# Reading a minibinder's interface with an NFACT RNA-binding domain

The surface covered here runs from neighbouring strands across a helix and into the loop that follows it, mixing charged side chains with exposed nonpolar ones. It belongs to an NFACT RNA-binding domain-containing protein from a viral metagenome, and a 94-residue minibinder meets it mainly with its second and third helices. All structures and outcomes are computed predictions, with no experiment to confirm them.

Target sequence: MITKNIFVPAVSREIEFYIGENAQDNFDMIDMCKPIDIWFHLHNTSSCHVIANMPGDQNYNRRQISKIIIQGAQCCKEHSKLRSSKDVEIIYTRLTNITKTHVIGQVNARESKIMTI

Starting binder: NDADDDLSPEARAQIIATGERFLAYMEQNAVAYALARGGEPLPEEVGSPAEIATRVRQNIRQIRRAVEIHPGVFDDATKAKYAEAIERARRLLQ

Predicted complex (target, then binder):
Amino acid sequence: MITKNIFVPAVSREIEFYIGENAQDNFDMIDMCKPIDIWFHLHNTSSCHVIANMPGDQNYNRRQISKIIIQGAQCCKEHSKLRSSKDVEIIYTRLTNITKTHVIGQVNARESKIMTI
Amino acid sequence: NDADDDLSPEARAQIIATGERFLAYMEQNAVAYALARGGEPLPEEVGSPAEIATRVRQNIRQIRRAVEIHPGVFDDATKAKYAEAIERARRLLQ
Repeated sequence: MITKNIFVPAVSREIEFYIGENAQDNFDMIDMCKPIDIWFHLHNTSSCHVIANMPGDQNYNRRQISKIIIQGAQCCKEHSKLRSSKDVEIIYTRLTNITKTHVIGQVNARESKIMTI
Repeated sequence: NDADDDLSPEARAQIIATGERFLAYMEQNAVAYALARGGEPLPEEVGSPAEIATRVRQNIRQIRRAVEIHPGVFDDATKAKYAEAIERARRLLQ
């Protein structure tokens, strides 16, 4: 499991991102993160999971949240097999919408959104 | 708070297993740090002493977060076990 701290200017602080290195990491990250944290994955292809640690005691506006989401999507792409590709689709949602499956490292994601980067 | 009371037995068991894995990773990395600092040849993928120490600190944070997020899943004996193991690992980093 990789931890990255990335300064997000719109939020004026470092935001912490967790990056799974294997299927077990992808499950373990869920158990140490909050329901409001944001989960990222490549759309319709295997990849690492990324989770943005959203500060739980502060409210962020839509623009601030959008800048964190862009950074998490870039993290997910950069650690993937598609890192050098154009127009990579990244699926993302809140952890409250994630359920573990019987297959280690695989999840069901409800109410997910797609960003192309 | 009582979100932990809504967890299934299977979900509780998975969260406990996650805490135990983080503990095992921390202990393995702390031993690797002590060996690397003592001049033992380790596999190249293990990394430098500074990189290993960073992983130990990350494992400590992972254990603490699992307990913080799921305070009702981990009993007092388990929390005490984790605190003692964290202190041993921190001493090895000094």

Each variant mutates the binder and is compared with the working design, the best so far.

## 1. Q62E

Q: What does Q62E do in the binder's third helix?

A: Predicted binding is sharply reduced. Q62 lies against target M1 and M32, whereas the variant has no reliable placement. Glutamate is nearly the same shape, so the likely cost is burying a charge beside these methionines.

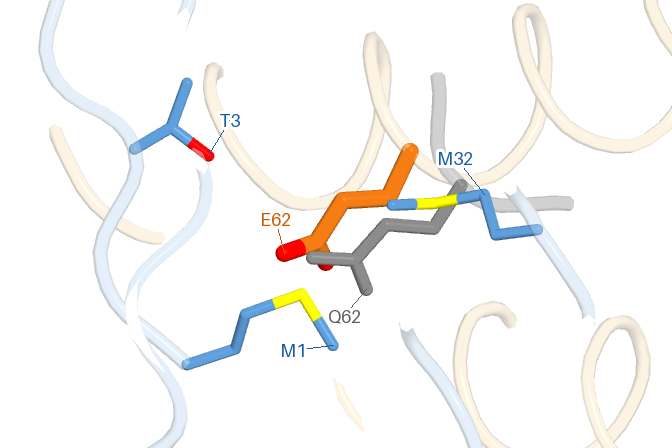
Q62E beside target M1, T3 and M32, with the old side chain gray, the new one orange and target residues blue. Throughout, dashed lines are the polar contacts of just the one model drawn; the discussion ignores those that don't recur across predictions.

## 2. R65H

Q: How does R65H fare, a turn further along?

A: The modelled interface deteriorates badly. R65 hydrogen-bonds to target Y18 and the M32 backbone and rests on M32, despite the like charge of nearby K34. Histidine may replace neither its reach nor its packing, and the complex becomes uncertain.

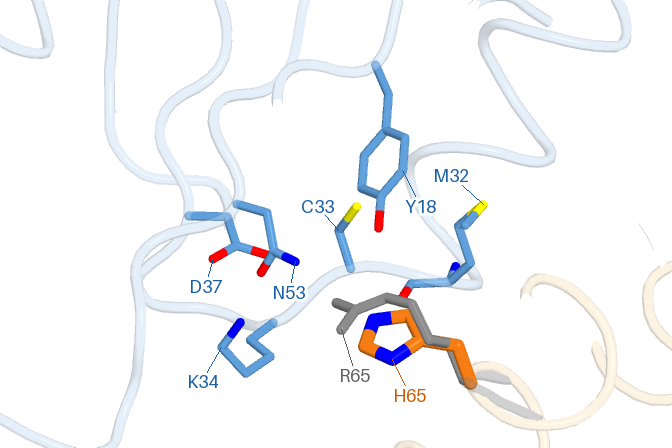
R65H with target Y18, M32 and K34.

## 3. R65N and A66G

Q: What follows from pairing R65N with A66G?

A: The calculation strongly disfavors the pair and finds no dependable arrangement. Asparagine is much shorter than R65, while glycine removes A66's faint contact with target D31 and M32 and may loosen the helix. Their effects cannot be separated.

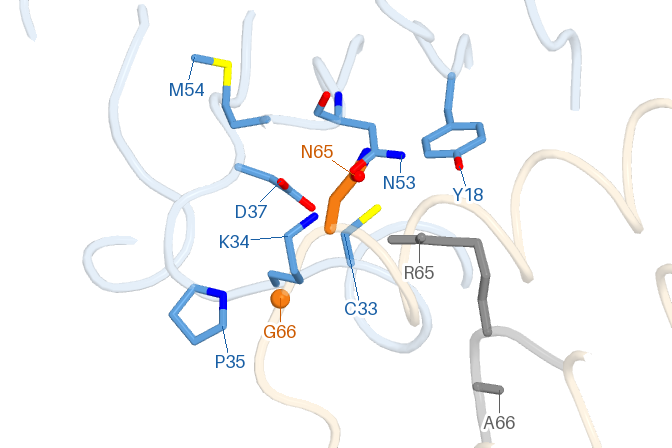
R65N and A66G, overlaid on the earlier pose, near target Y18, K34 and N53.

## 4. F22N

Q: What happens with F22N in the second helix?

A: Predicted binding falls steeply. The F22 ring covers target M1, D28 and M32. A small polar amide probably leaves the methionines poorly covered, and the variant cannot be placed with confidence.

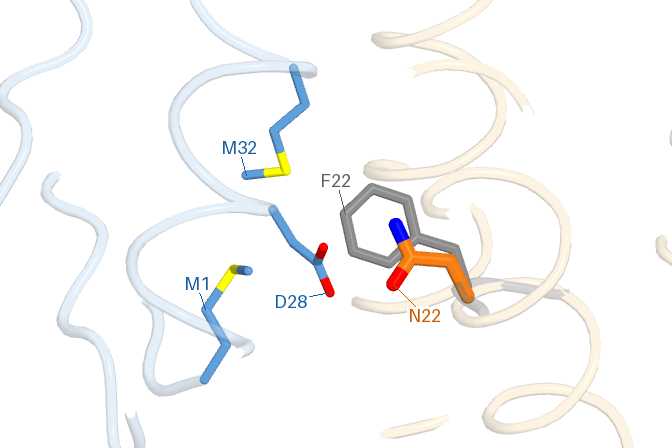
F22N, overlaid on the earlier pose, with target M1, D28 and M32.

## 5. Q58H

Q: What is the effect of Q58H in the third helix?

A: Predicted binding is essentially unchanged. Q58 only grazes target M1 and T3, and histidine grazes T3 alone, so little seems to be at stake. The working design keeps Q58.

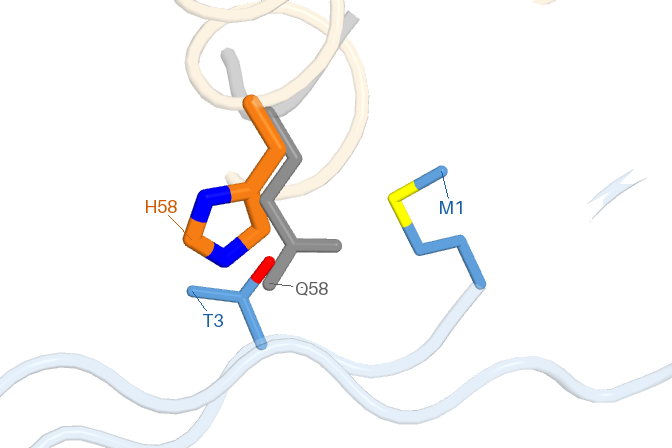
Q58H beside target M1 and T3.

## 6. I69W

Q: How is I69W received?

A: It is heavily disfavored by the calculation. I69, late in the third helix, leans on K34 in the target's loop. Tryptophan may be too bulky there, though no trustworthy pose emerges to show a clash.

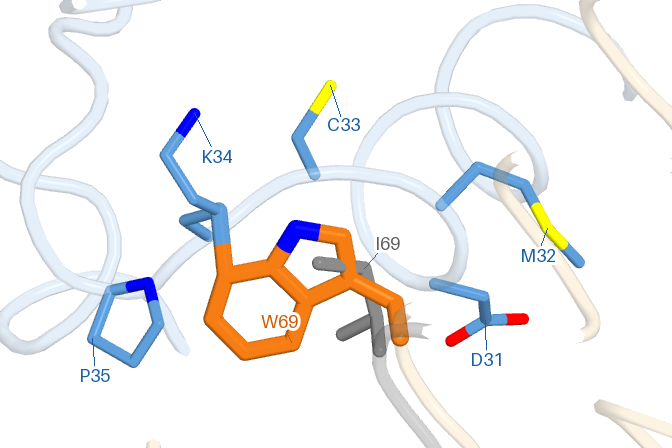
I69W near target residues D31 to P35.

## 7. Q14A and R21T

Q: What do Q14A and R21T do together?

A: The modelled interface deteriorates severely, leaving the binder's position in doubt. Q14 hydrogen-bonds to target K100, while R21 touches Q24 and forms a salt bridge with D28. Shortening either second-helix side chain could account for the result.

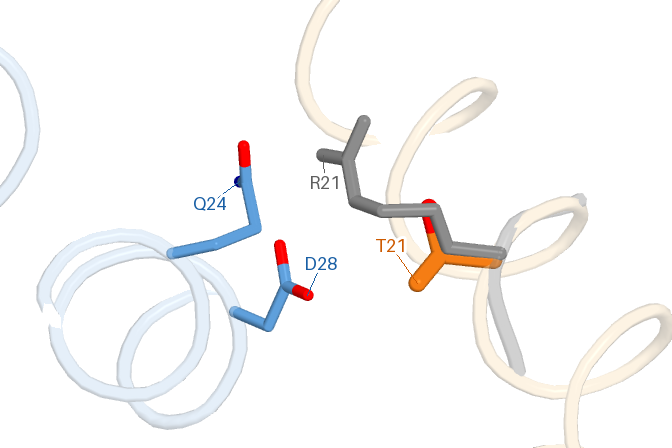
R21T, overlaid on the earlier pose, with target Q24 and D28.

## 8. I69N

Q: How is I69N received?

A: The modelled interface improves greatly. Where isoleucine only meets target K34, asparagine lies against C33 and K34 and hydrogen-bonds to the M32 backbone. A compact amide appears to suit the exposed backbone where the target's helix ends.

The binder's neighbouring residues adjust too. R65 gives up its bond to the M32 backbone and its closeness to K34, and pairs with target E16. A66 settles against M32, and H70 bonds to the C33 backbone. I69N joins the working design.

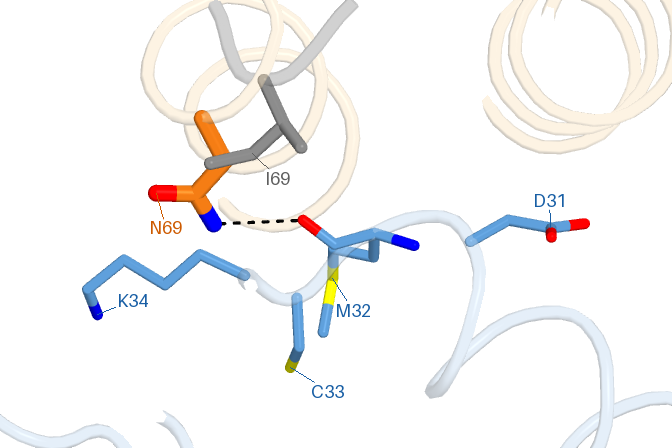
I69N with target D31, M32, C33 and K34.

## 9. T18H

Q: What comes of T18H in the second helix?

A: Predicted binding is greatly reduced. T18 nestles against target D28 and D31 and hydrogen-bonds to both. A ring probably cannot fit where the small hydroxyl does, and no convincing complex results.

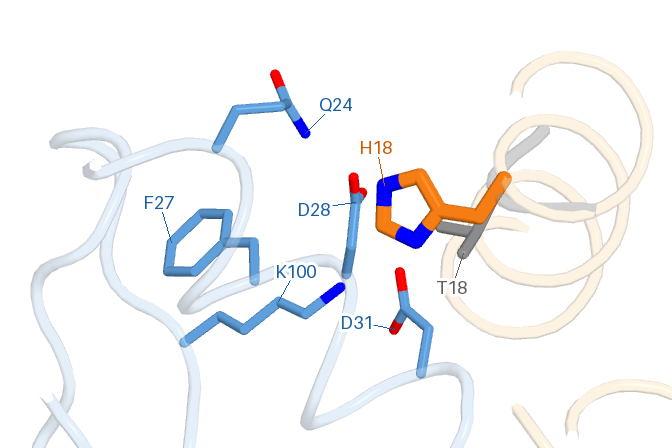
T18H, overlaid on the earlier pose, near target F27, D28 and D31.

## 10. T18D and Q62N

Q: How does T18D fare alongside Q62N?

A: The pair is strongly disfavored by the calculation, with no credible placement. Aspartate would bring a negative charge to target D28 and D31, and asparagine shortens the side chain covering M1 and M32. Either could be responsible.

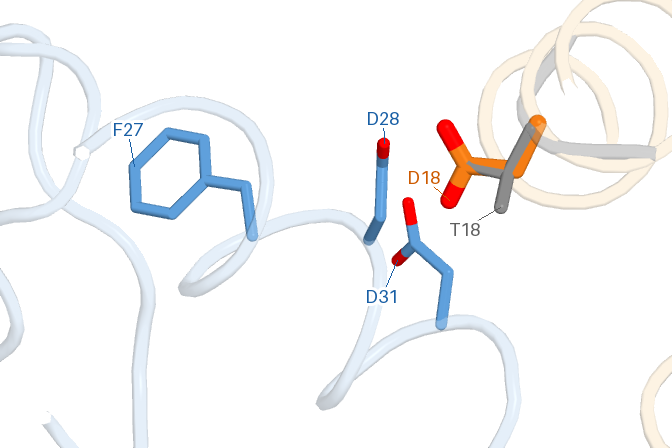
T18D, overlaid on the earlier pose, with target F27, D28 and D31.

## 11. R21L and N69G

Q: What results from combining R21L and N69G?

A: The modelled interface deteriorates sharply. Leucine cannot make R21's salt bridge to target D28, and glycine lacks the amide N69 offers to the M32 backbone. The pose is unreliable, and this variant cannot apportion the loss.

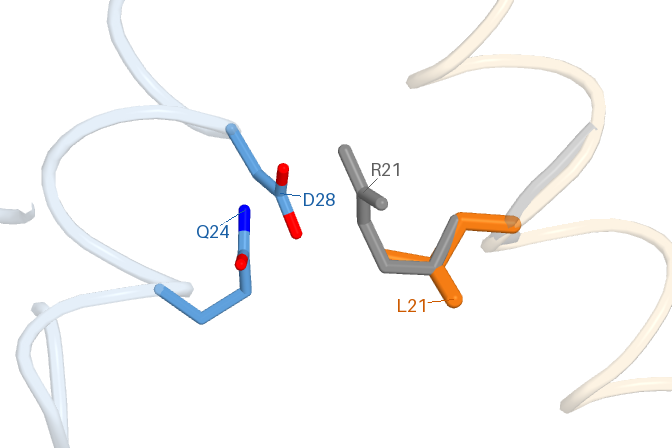
R21L, overlaid on the earlier pose, beside target Q24 and D28.

## 12. Q14M and I15Q

Q: What about the adjacent mutations Q14M and I15Q?

A: Predicted binding drops a long way, and the docking becomes doubtful. Methionine gives up the amide that bonds to target K100, while glutamine replaces the branched side chain resting on D31. One or both changes may matter.

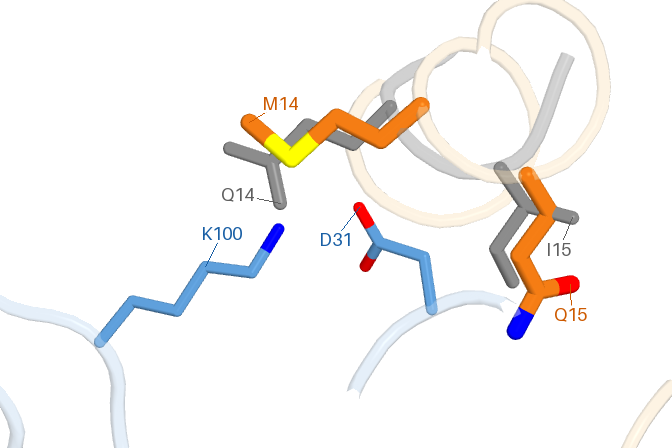
Q14M and I15Q with target D31 and K100.

## 13. A66F

Q: What does A66F do in the third helix?

A: The calculation disfavors it by a wide margin. A66 sits directly against target M32, where a rigid aromatic ring may not fit. Without a dependable complex, crowding remains an inference.

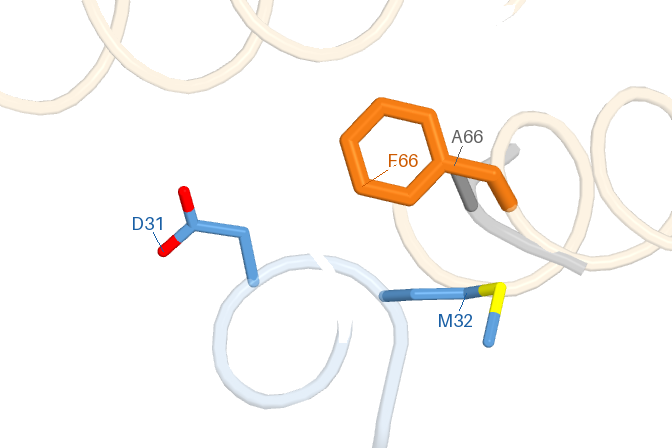
A66F beside target D31 and M32.

## 14. R65V and A66L

Q: How do R65V and A66L perform together?

A: Predicted binding is improved. Both new side chains contact target M32, as the old ones do, although valine forfeits R65's salt bridge with E16 and hydrogen bond to Y18. Elsewhere, binder Q58 now meets target T3 and bonds to its backbone, Q62 bonds to the M1 backbone, and H70 loses its bond to the C33 backbone.

Aliphatic side chains may enclose M32 better than the ring or short polar groups tried earlier, but neither mutation can be credited alone. Both enter the working design.

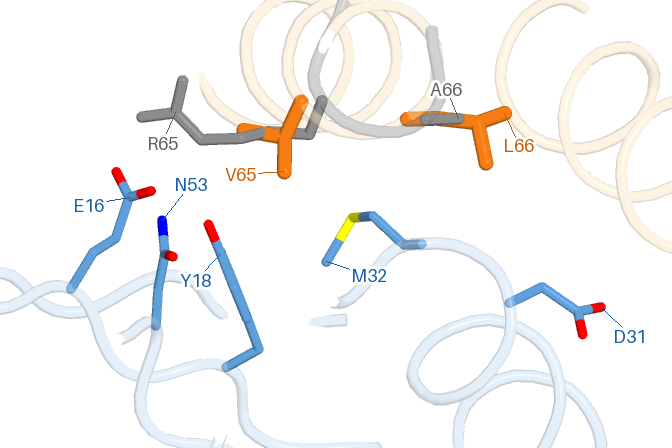
R65V and A66L with target E16, Y18 and M32.

## 15. R61Q and V65F

Q: What happens when R61Q accompanies V65F?

A: The modelled interface deteriorates drastically. R61 forms a salt bridge with target E16, and V65 touches M32. The variant adopts a different pose in which neither new residue holds a consistent contact. Lost charge, added bulk or both may displace it.

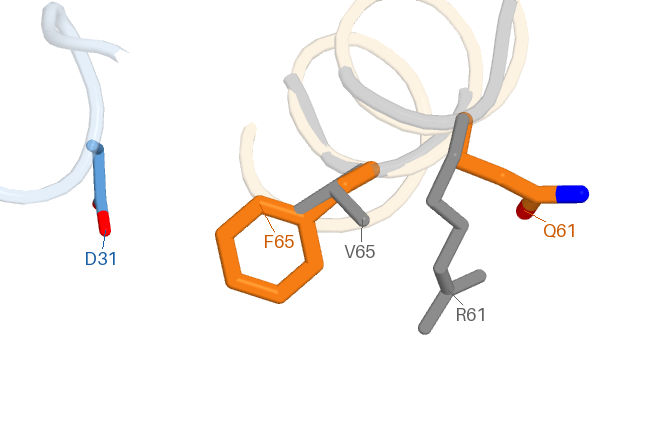
R61Q and V65F, with the old binder overlaid on the variant's pose and target D31 drawn.

## 16. F22L and R61K

Q: What is the effect of F22L with R61K?

A: Predicted binding is reduced. Lysine preserves the contact and salt bridge with target E16, but leucine only brushes M1 and M32 and no longer meets D28. Thinner packing at position 22 is the likelier cause, though it is not isolated.

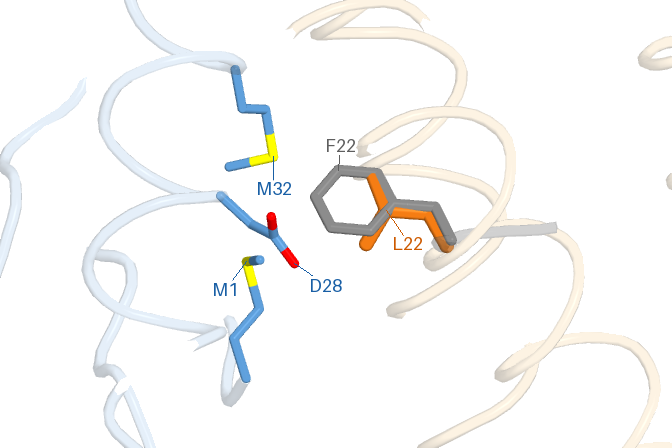
F22L with target M1, D28 and M32.

## 17. Q62H

Q: What does Q62H do?

A: The modelled interface improves. Histidine retains the contacts with target M1 and M32 and the hydrogen bond Q62 now makes to T3. It loses the bond to the M1 backbone but reaches Y18. A flat polar ring plausibly fills this site more fully without glutamate's negative charge. The working design takes Q62H.

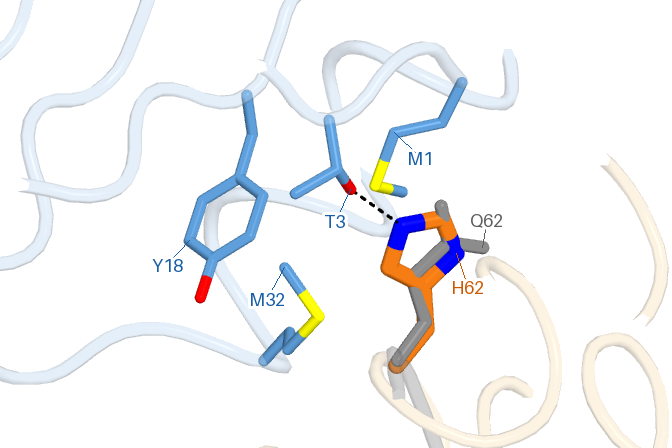
Q62H among target M1, T3, Y18 and M32.

## 18. R21L

Q: How does R21L fare on its own?

A: It is strongly disfavored by the calculation. Leucine scarcely reaches target Q24 and D28, and the salt bridge disappears. Binder Q14 also loses its bond to K100, I15 its contact with D31, and T18 its bond to D28. This suggests that R21 holds a whole stretch of the second helix in place.

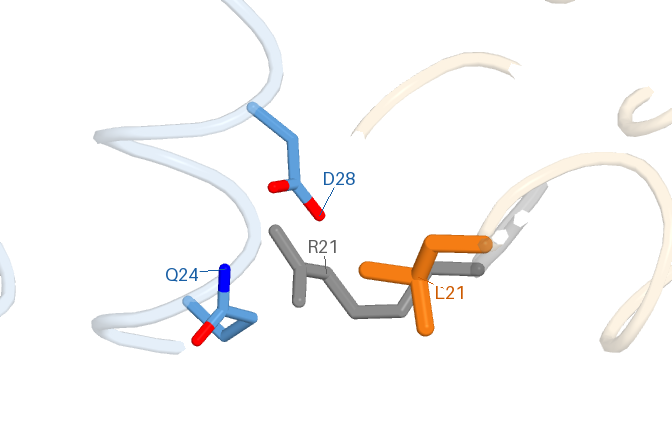
R21L beside target Q24 and D28.

## What the target wants from a binder

The best design carries Q62H, R65V, A66L and I69N. Its interface is confidently modelled, and its predicted binding is much improved over the start.

Final binder: NDADDDLSPEARAQIIATGERFLAYMEQNAVAYALARGGEPLPEEVGSPAEIATRVRQNIRHIRVLVENHPGVFDDATKAKYAEAIERARRLLQ

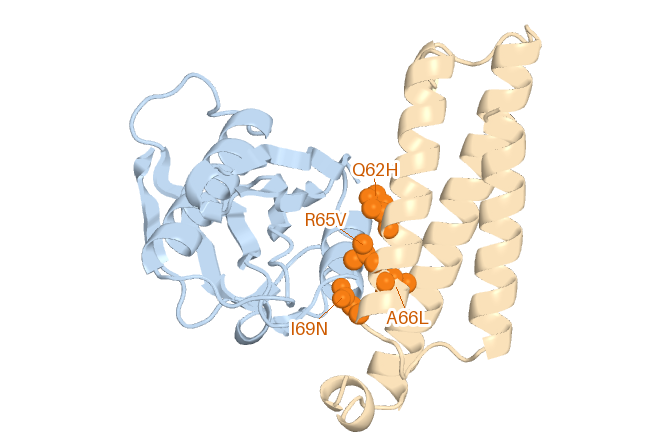
The final complex, with the target pale blue, the binder pale orange and side chains that differ from the start as orange spheres.

The predictions favor close cover around target M1 and M32: aromatic F22, a polar ring at binder position 62 that also meets T3 and Y18, and aliphatic V65 and L66, supported only as a pair. At position 69 they favor a small amide that bonds to the M32 backbone.

For the target's acidic helix face, they favor R21 opposite D28 and the small hydroxyl of T18 between D28 and D31. Also retained are binder Q14 at K100, I15 and H70 at D31, and a positive charge at 61 for E16, though their individual worth is untested. Q58 contacts target T3, but accepts histidine in the starting design.

The calculations argue against glutamate at binder position 62, histidine at 18 or 65, large aromatics at 66 or 69, a small polar residue at 22, and an uncharged leucine in place of R21.